# A helical minibinder against a Xanthomonadaceae DUF6968 protein

The starting design is a 78-residue, four-helix minibinder set against a DUF6968 domain-containing protein from Xanthomonadaceae.

Target: MTERIAERSLQYAVRGGGQRKDLVIRIFSPFIVPVGSVNFEVDGVVAGCRWELEGLPEKVSDTTYGADSVQALQLAANIDGVLAALRDKYDFYFRSGEPYFED

Starting design: SIFNELIKRLVEVKKDSKSEEEMLKKMGEAMREFKEEVEADDSLSEEVKEEVKKALKSADFFRRLLNVVNEYYQKEYQ

In silico complex, binder last:
Amino acid sequence: MTERIAERSLQYAVRGGGQRKDLVIRIFSPFIVPVGSVNFEVDGVVAGCRWELEGLPEKVSDTTYGADSVQALQLAANIDGVLAALRDKYDFYFRSGEPYFED
Amino acid sequence: SIFNELIKRLVEVKKDSKSEEEMLKKMGEAMREFKEEVEADDSLSEEVKEEVKKALKSADFFRRLLNVVNEYYQKEYQ
């Protein structure tokens, strides 16, 4: 039961001079991993925070985990690593038109 | 690292799961099986067996393991 709590609008283009298209990063409300969803005993709490990229041809989404809901949110919101891994296929831009990554 | 095989198994669980709830349950099962295999492995010292047992009870280890699994999954299947 997660709701969208934050989003950021960027743009992307396929490498090789493709047309720019909209890209939306979405972050969802953090949650505590329920005891019943893990069939394994651990000595504490694990939190998760789901994120997704909307607009790419492929679906890119996942959950980032943290020691509490604040840490899970913080780690999920730092999307730069995910975008960097996709740079072999795409170039990313701010809505202003400036490149997202400085090369 | 002794946990490399566990990571590979958990990535396969993630690929085969239809929901996060199903994934987490199956990962828990895989972790229990791995723990039993380590405990039964006579080539491992008692110190190593105890270290693995302690790590697999740790919530901090579990969350870091999940994030590593997700990182591998994203790099190989995106």
């Amino acid at each position: 039961m997660t709701e969208r709590i934050a989003e950021r609008s960027l743009q992307y283009a396929v490498r090789g001079g493709g047309q720019r298209k909209d890209l939306v990063i979405r972050i969802f409300s953090p949650f505590i991993v329920p005891v019943g969803s893990v069939n394994f005993e651990v000595d504490g709490v694990v939190a998760g925070c789901r994120w997704e990229l909307e607009g790419l041809p492929e679906k890119v989404s996942d959950t980032t985990y943290g020691a509490d809901s604040v840490q899970a949110l913080q780690l999920a919101a730092n999307i730069d690593g995910v975008l960097a891994a996709l740079r072999d296929k795409y170039d990313f831009y701010f809505r202003s038109g400036e490149p997202y990554f400085e090369d | 690292s002794i946990f490399n095989e566990l990571i590979k198994r958990l990535v396969e669980v993630k690929k085969d799961s239809k929901s996060e709830e199903e994934m987490l349950k199956k990962m828990g099962e895989a972790m229990r099986e791995f723990k039993e295999e380590v405990e039964a492995d006579d080539s491992l010292s008692e110190e190593v067996k105890e270290e693995v047992k302690k790590a697999l009870k740790s919530a901090d280890f579990f969350r870091r393991l999940l994030n590593v699994v997700n990182e591998y999954y994203q790099k190989e299947y995106q």

Binder helix 4 lies across the target's V38–V46 stretch and S61–G66 strand. Helices 1 and 2 add polar contacts to that strand, while helices 2 and 3 also meet the V38–V46 stretch. All structures and binding effects described here are computed, not measured. Mutations are always in the binder, and each round builds on the incumbent, the best design so far.

## Round 1: E20P and N67H

Binder E20 hydrogen-bonds to target T63 and Y65, while binder N67 rests against Y65 and bonds to its backbone. Predicted affinity after both mutations stands far below the incumbent's. No reliable pose emerges. Proline cannot reproduce glutamate's bonds and histidine is bulkier than asparagine, so either could be responsible.

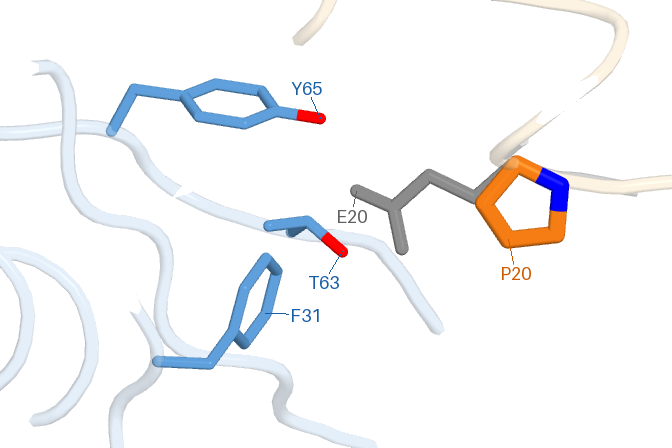
E20P, overlaid on the earlier design's pose near target F31, T63 and Y65, with the old side chain gray, the new orange and target residues blue. Here and below, any dashes link polar atoms that lie close in one sampled model; only those that persist from model to model count as bonds in the text.

## Round 2: A59G and N67D

Binder A59 sits against target V42 and G44, its backbone bonded to D43; binder N67 holds target Y65. For this pair, predicted binding is much lower, and the placement is uncertain. Glycine may loosen helix 4, and aspartate lacks asparagine's hydrogen-bond donor.

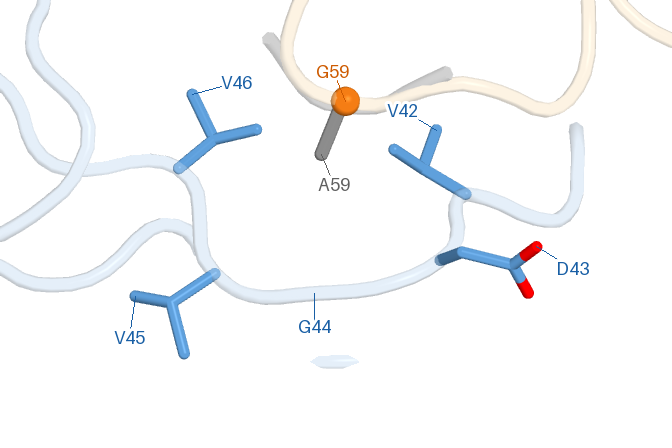
A59G beside target V42 through V46.

## Round 3: K57R, A59S, R63V and Q74R

Binder K57 and A59 bond to target D43 through their backbones, binder R63 lies on target V46, G66 and A67, and binder Q74 bonds to target S61 and D62. Together, the mutations boost predicted binding, and all are kept.

R57 and S59 preserve their predecessors' contacts. V63 nestles against target V46, Y65 and G66, while R74 leaves the strand for target V82. Valine plausibly suits its nonpolar surroundings, but no mutation can be credited individually.

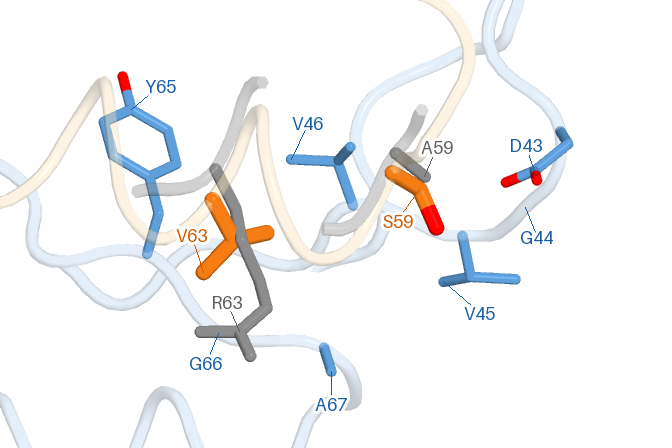
R63V and A59S with target D43–V46 and Y65–A67.

## Round 4: K14R

Binder K14, in helix 1, forms a salt bridge with target D62. Predicted affinity after K14R stands above the incumbent's, so arginine stays. The bridge persists, binder N70 regains its packing on D62, and binder R74 now meets target W51 and D62. Arginine's broader charged group may help organize this cluster.

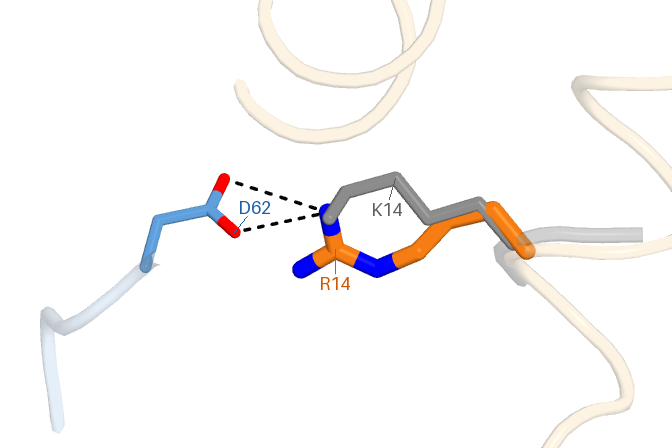
K14R beside target D62.

## Round 5: E29D and F62L

Binder E29 only grazes target N39, and binder F62 contacts target V38, V42 and V46. For this pair, computed binding is higher, and both carry forward.

D29 hydrogen-bonds to target N39, although binder R32 loses its bond to that residue's backbone. L62 touches target F40, V42 and V46. Either the new polar bond or a better hydrophobic fit could explain the gain.

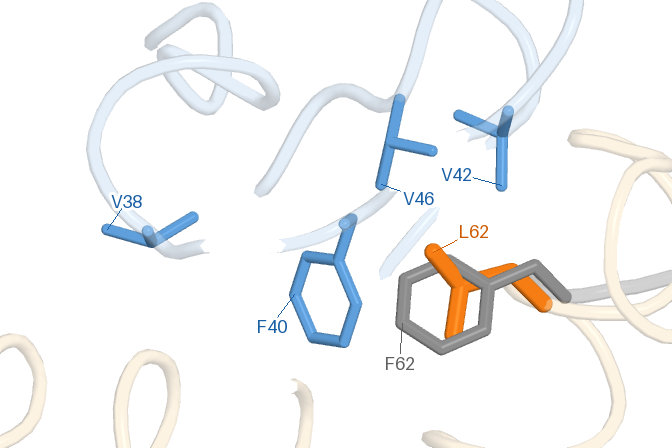
F62L among target V38, F40, V42 and V46.

## Round 6: R14K and L56K

Binder R14 pairs with target D62, and binder L56, in helix 3, brushes target E41 and V42. The mutations reduce predicted binding and are dropped. K14 keeps the salt bridge, while K56 lies against target F40. A charge beside that nonpolar ring may be costly, though the lysine at 14 could also contribute.

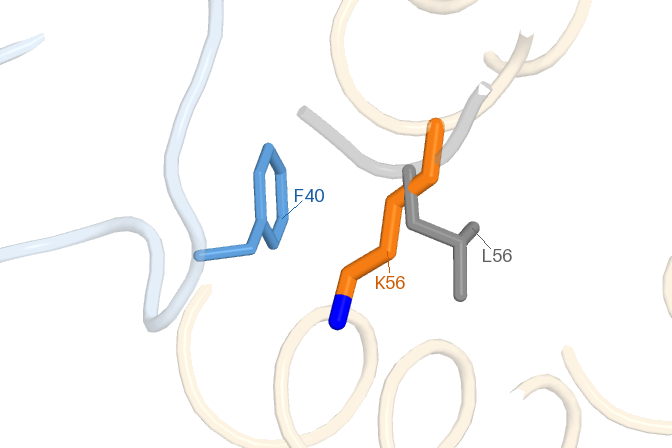
L56K next to target F40.

## Round 7: M27V and K75R

Binder M27 leans on target F40, while binder K75 has no lasting target contact. Predicted affinity after these mutations stands above the incumbent's, and both are adopted. V27 hardly reaches F40, and R75 only skims target A85, so the contacts do not explain the gain.

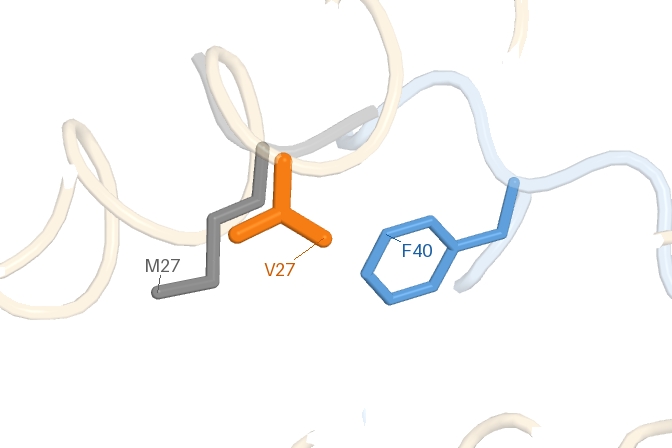
M27V near target F40.

## Round 8: L56M

Binder L56 lies at the fringe of target E41 and V42. For L56M, predicted binding is about steady, and leucine remains. Methionine reaches target F40, and binder S59 shifts its hydrogen bonding toward the backbones of target D43 and V45. Extra contact with F40 apparently brings little by itself.

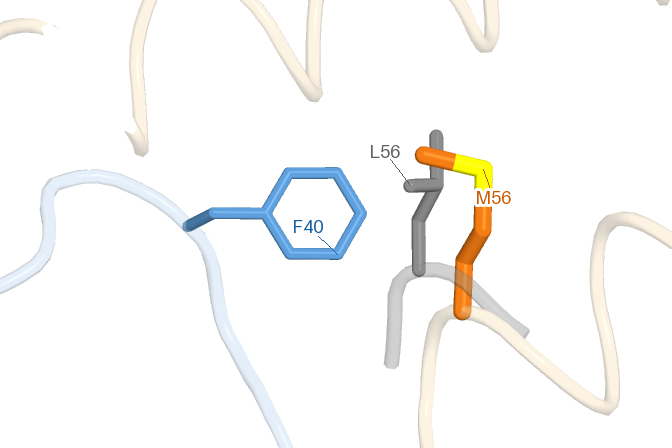
L56M next to target F40.

## Round 9: R14V and E20N

Binder R14 bridges to target D62, and binder E20 bonds to target T63 and Y65. The mutations sharply reduce predicted binding. V14 has no stable contact, N20 retains only Y65, and binder S59 loses some hold on target V42 and D43. Both replacements are shorter and uncharged, which probably weakens the grip on the strand.

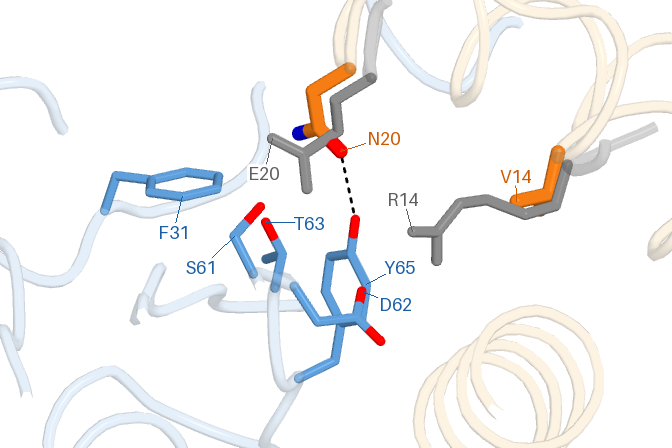
E20N and R14V with target F31, S61, D62, T63 and Y65.

## Round 10: N67W and R74Q

Binder N67 holds target Y65, while binder R74 lies on target W51 and forms a salt bridge with D62. Predicted affinity after these mutations stands far below the incumbent's.

W67 still bonds to the Y65 backbone but packs against target Q71 and L75 instead. Q74 merely grazes target V82, and binder V63 loses Y65. The bulky ring may unseat helix 4, though the lost salt bridge is also a candidate.

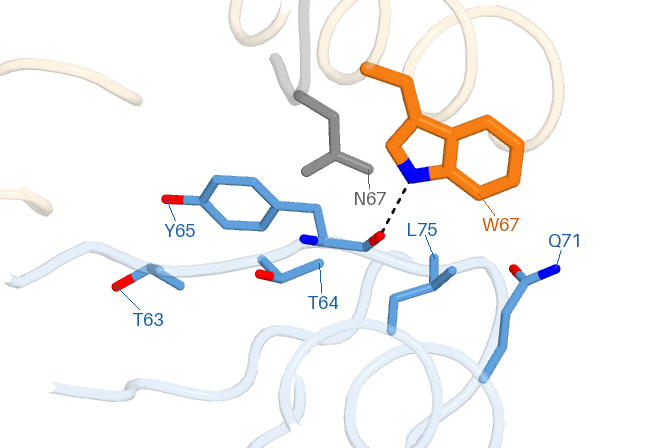
N67W with target T63, T64, Y65, Q71 and L75.

## Round 11: E20N and L66N

Binder E20 bonds to target T63 and Y65, and binder L66 presses against Y65. For this pair, predicted binding is much lower, with no dependable pose. Shortening one partner of the tyrosine and making another polar may leave it poorly enclosed.

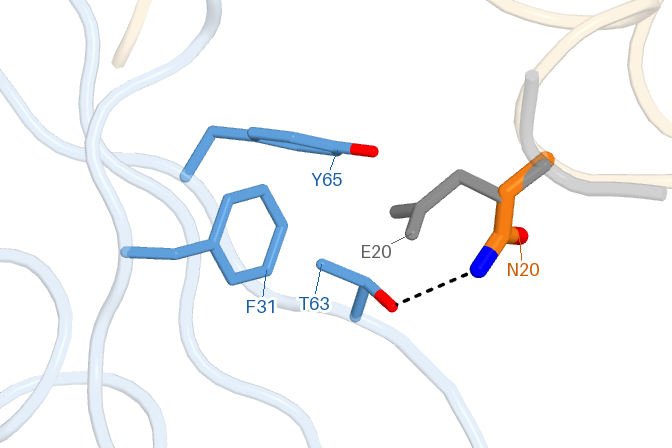
E20N near target F31, T63 and Y65.

## Round 12: R74I

Binder R74 engages both target W51 and D62. This mutation reduces predicted binding. Isoleucine keeps W51 but loses D62, and binder S59 rearranges its bonds to target D43. Hydrophobic packing alone seems a poor substitute for arginine's reach and charge.

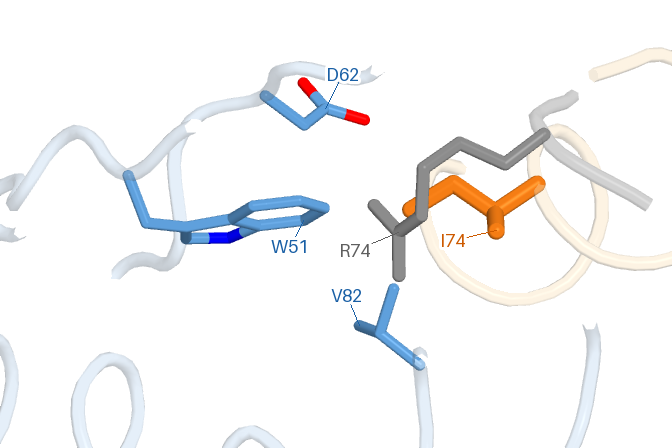
R74I with target W51, D62 and V82.

## Round 13: N67V

Binder N67 both packs against target Y65 and bonds to its backbone. Predicted affinity after N67V stands far below the incumbent's, and no convincing pose remains. This lone mutation shows that the position matters in itself. Histidine, aspartate and tryptophan also appeared in much poorer designs, suggesting a need for both asparagine's compact shape and its amide.

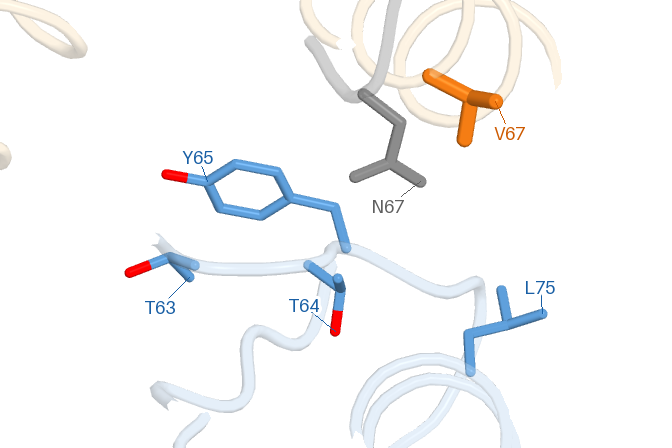
N67V near target T63, T64, Y65 and L75.

## Round 14: R14K and E36D

Binder R14 pairs with target D62, while binder E36 makes no consistent target contact. For this pair, computed binding is roughly steady, and the incumbent stays. K14 keeps the bridge, and D36 remains unengaged. Arginine's advantage in round 4 thus seems modest or context-dependent, which casts more suspicion on L56K in round 6.

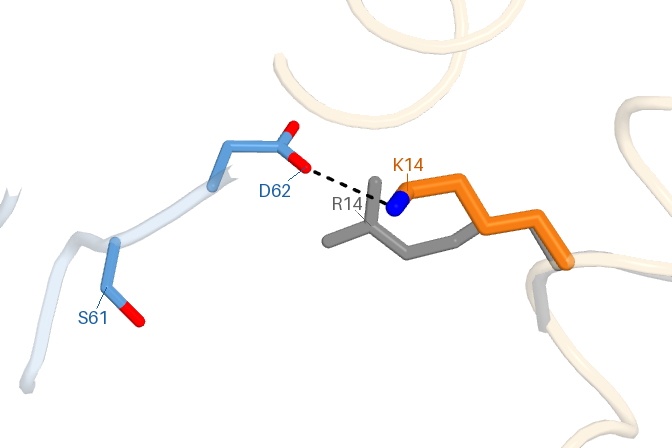
R14K near target S61 and D62.

## Round 15: R14N and L24W

Binder R14 bridges to target D62, and binder L24, in helix 2, rests on target V38. The mutations greatly reduce predicted binding. N14 loses the bridge. W24 spreads over target V33, P34, V38 and Y65, while binder E20 loses T63 and Y65. The ring may crowd E20 away, but its effect cannot be separated from that of the missing charge.

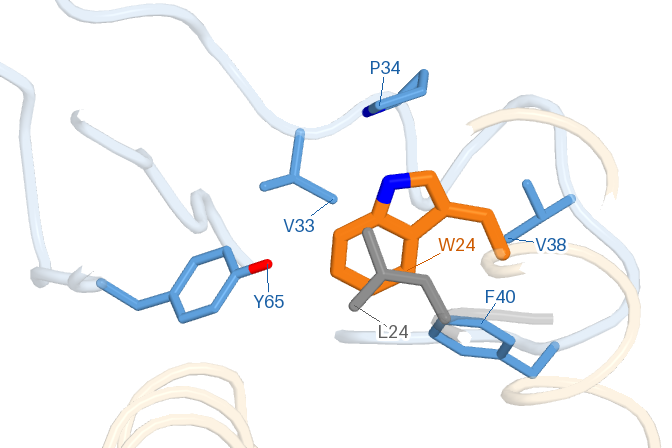
L24W with target V33, P34, V38, F40 and Y65.

## Round 16: L24K and D29V

Binder L24 covers target V38, and binder D29 bonds to target N39. Predicted affinity after these mutations stands below the incumbent's.

K24 just brushes target S37, V29 gives up the N39 bond, and binder E20 again loses T63 and Y65. A new salt bridge from binder R57 to target D43 does not make up the difference. Each mutation seems mismatched, putting charge by a nonpolar residue or a nonpolar group by an amide.

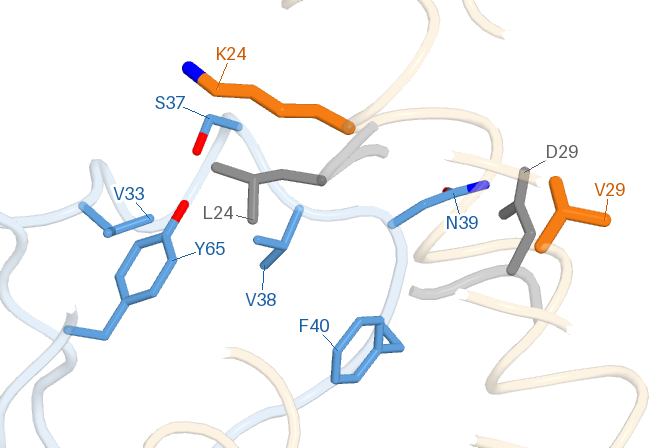
L24K and D29V with target V33, S37–F40 and Y65.

## What this target wants

The best design is the one from round 7, carrying K14R, M27V, E29D, K57R, A59S, F62L, R63V, Q74R and K75R. It is predicted to bind far better than the start, with a confidently modelled interface.

Final design: SIFNELIKRLVEVRKDSKSEEEMLKKVGDAMREFKEEVEADDSLSEEVKEEVKKALRSSDFLVRLLNVVNEYYRREYQ

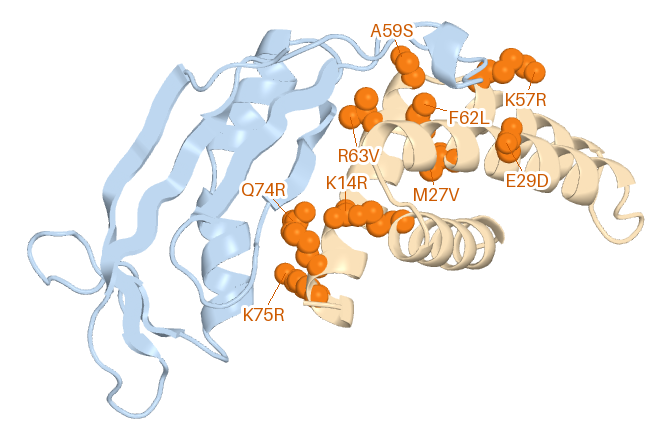
The whole final complex, with the target pale blue, the binder pale orange and side chains that differ from the start as orange spheres.

Around target Y65, the predictions favor asparagine at binder 67, glutamate at 20 and nonpolar packing from L66 and V63. The evidence is clearest for N67, since the others changed only alongside further mutations. Around target D62, they favor arginine or lysine at binder 14 and arginine at 74, which also covers target W51, with binder N70 supplying hydrogen bonds.

Along target V38–V46, they favor leucines at binder 24 and 62, aspartate at 29 for target N39, and a small residue such as serine at 59. The backbones of binder 57 and 59 hold target D43.

The predictions argue against replacing binder N67 or removing the positive charges beside target D62. More tentatively, they disfavor shortening binder E20, making 66 polar, placing tryptophan at 24, or putting lysine at 24 or 56.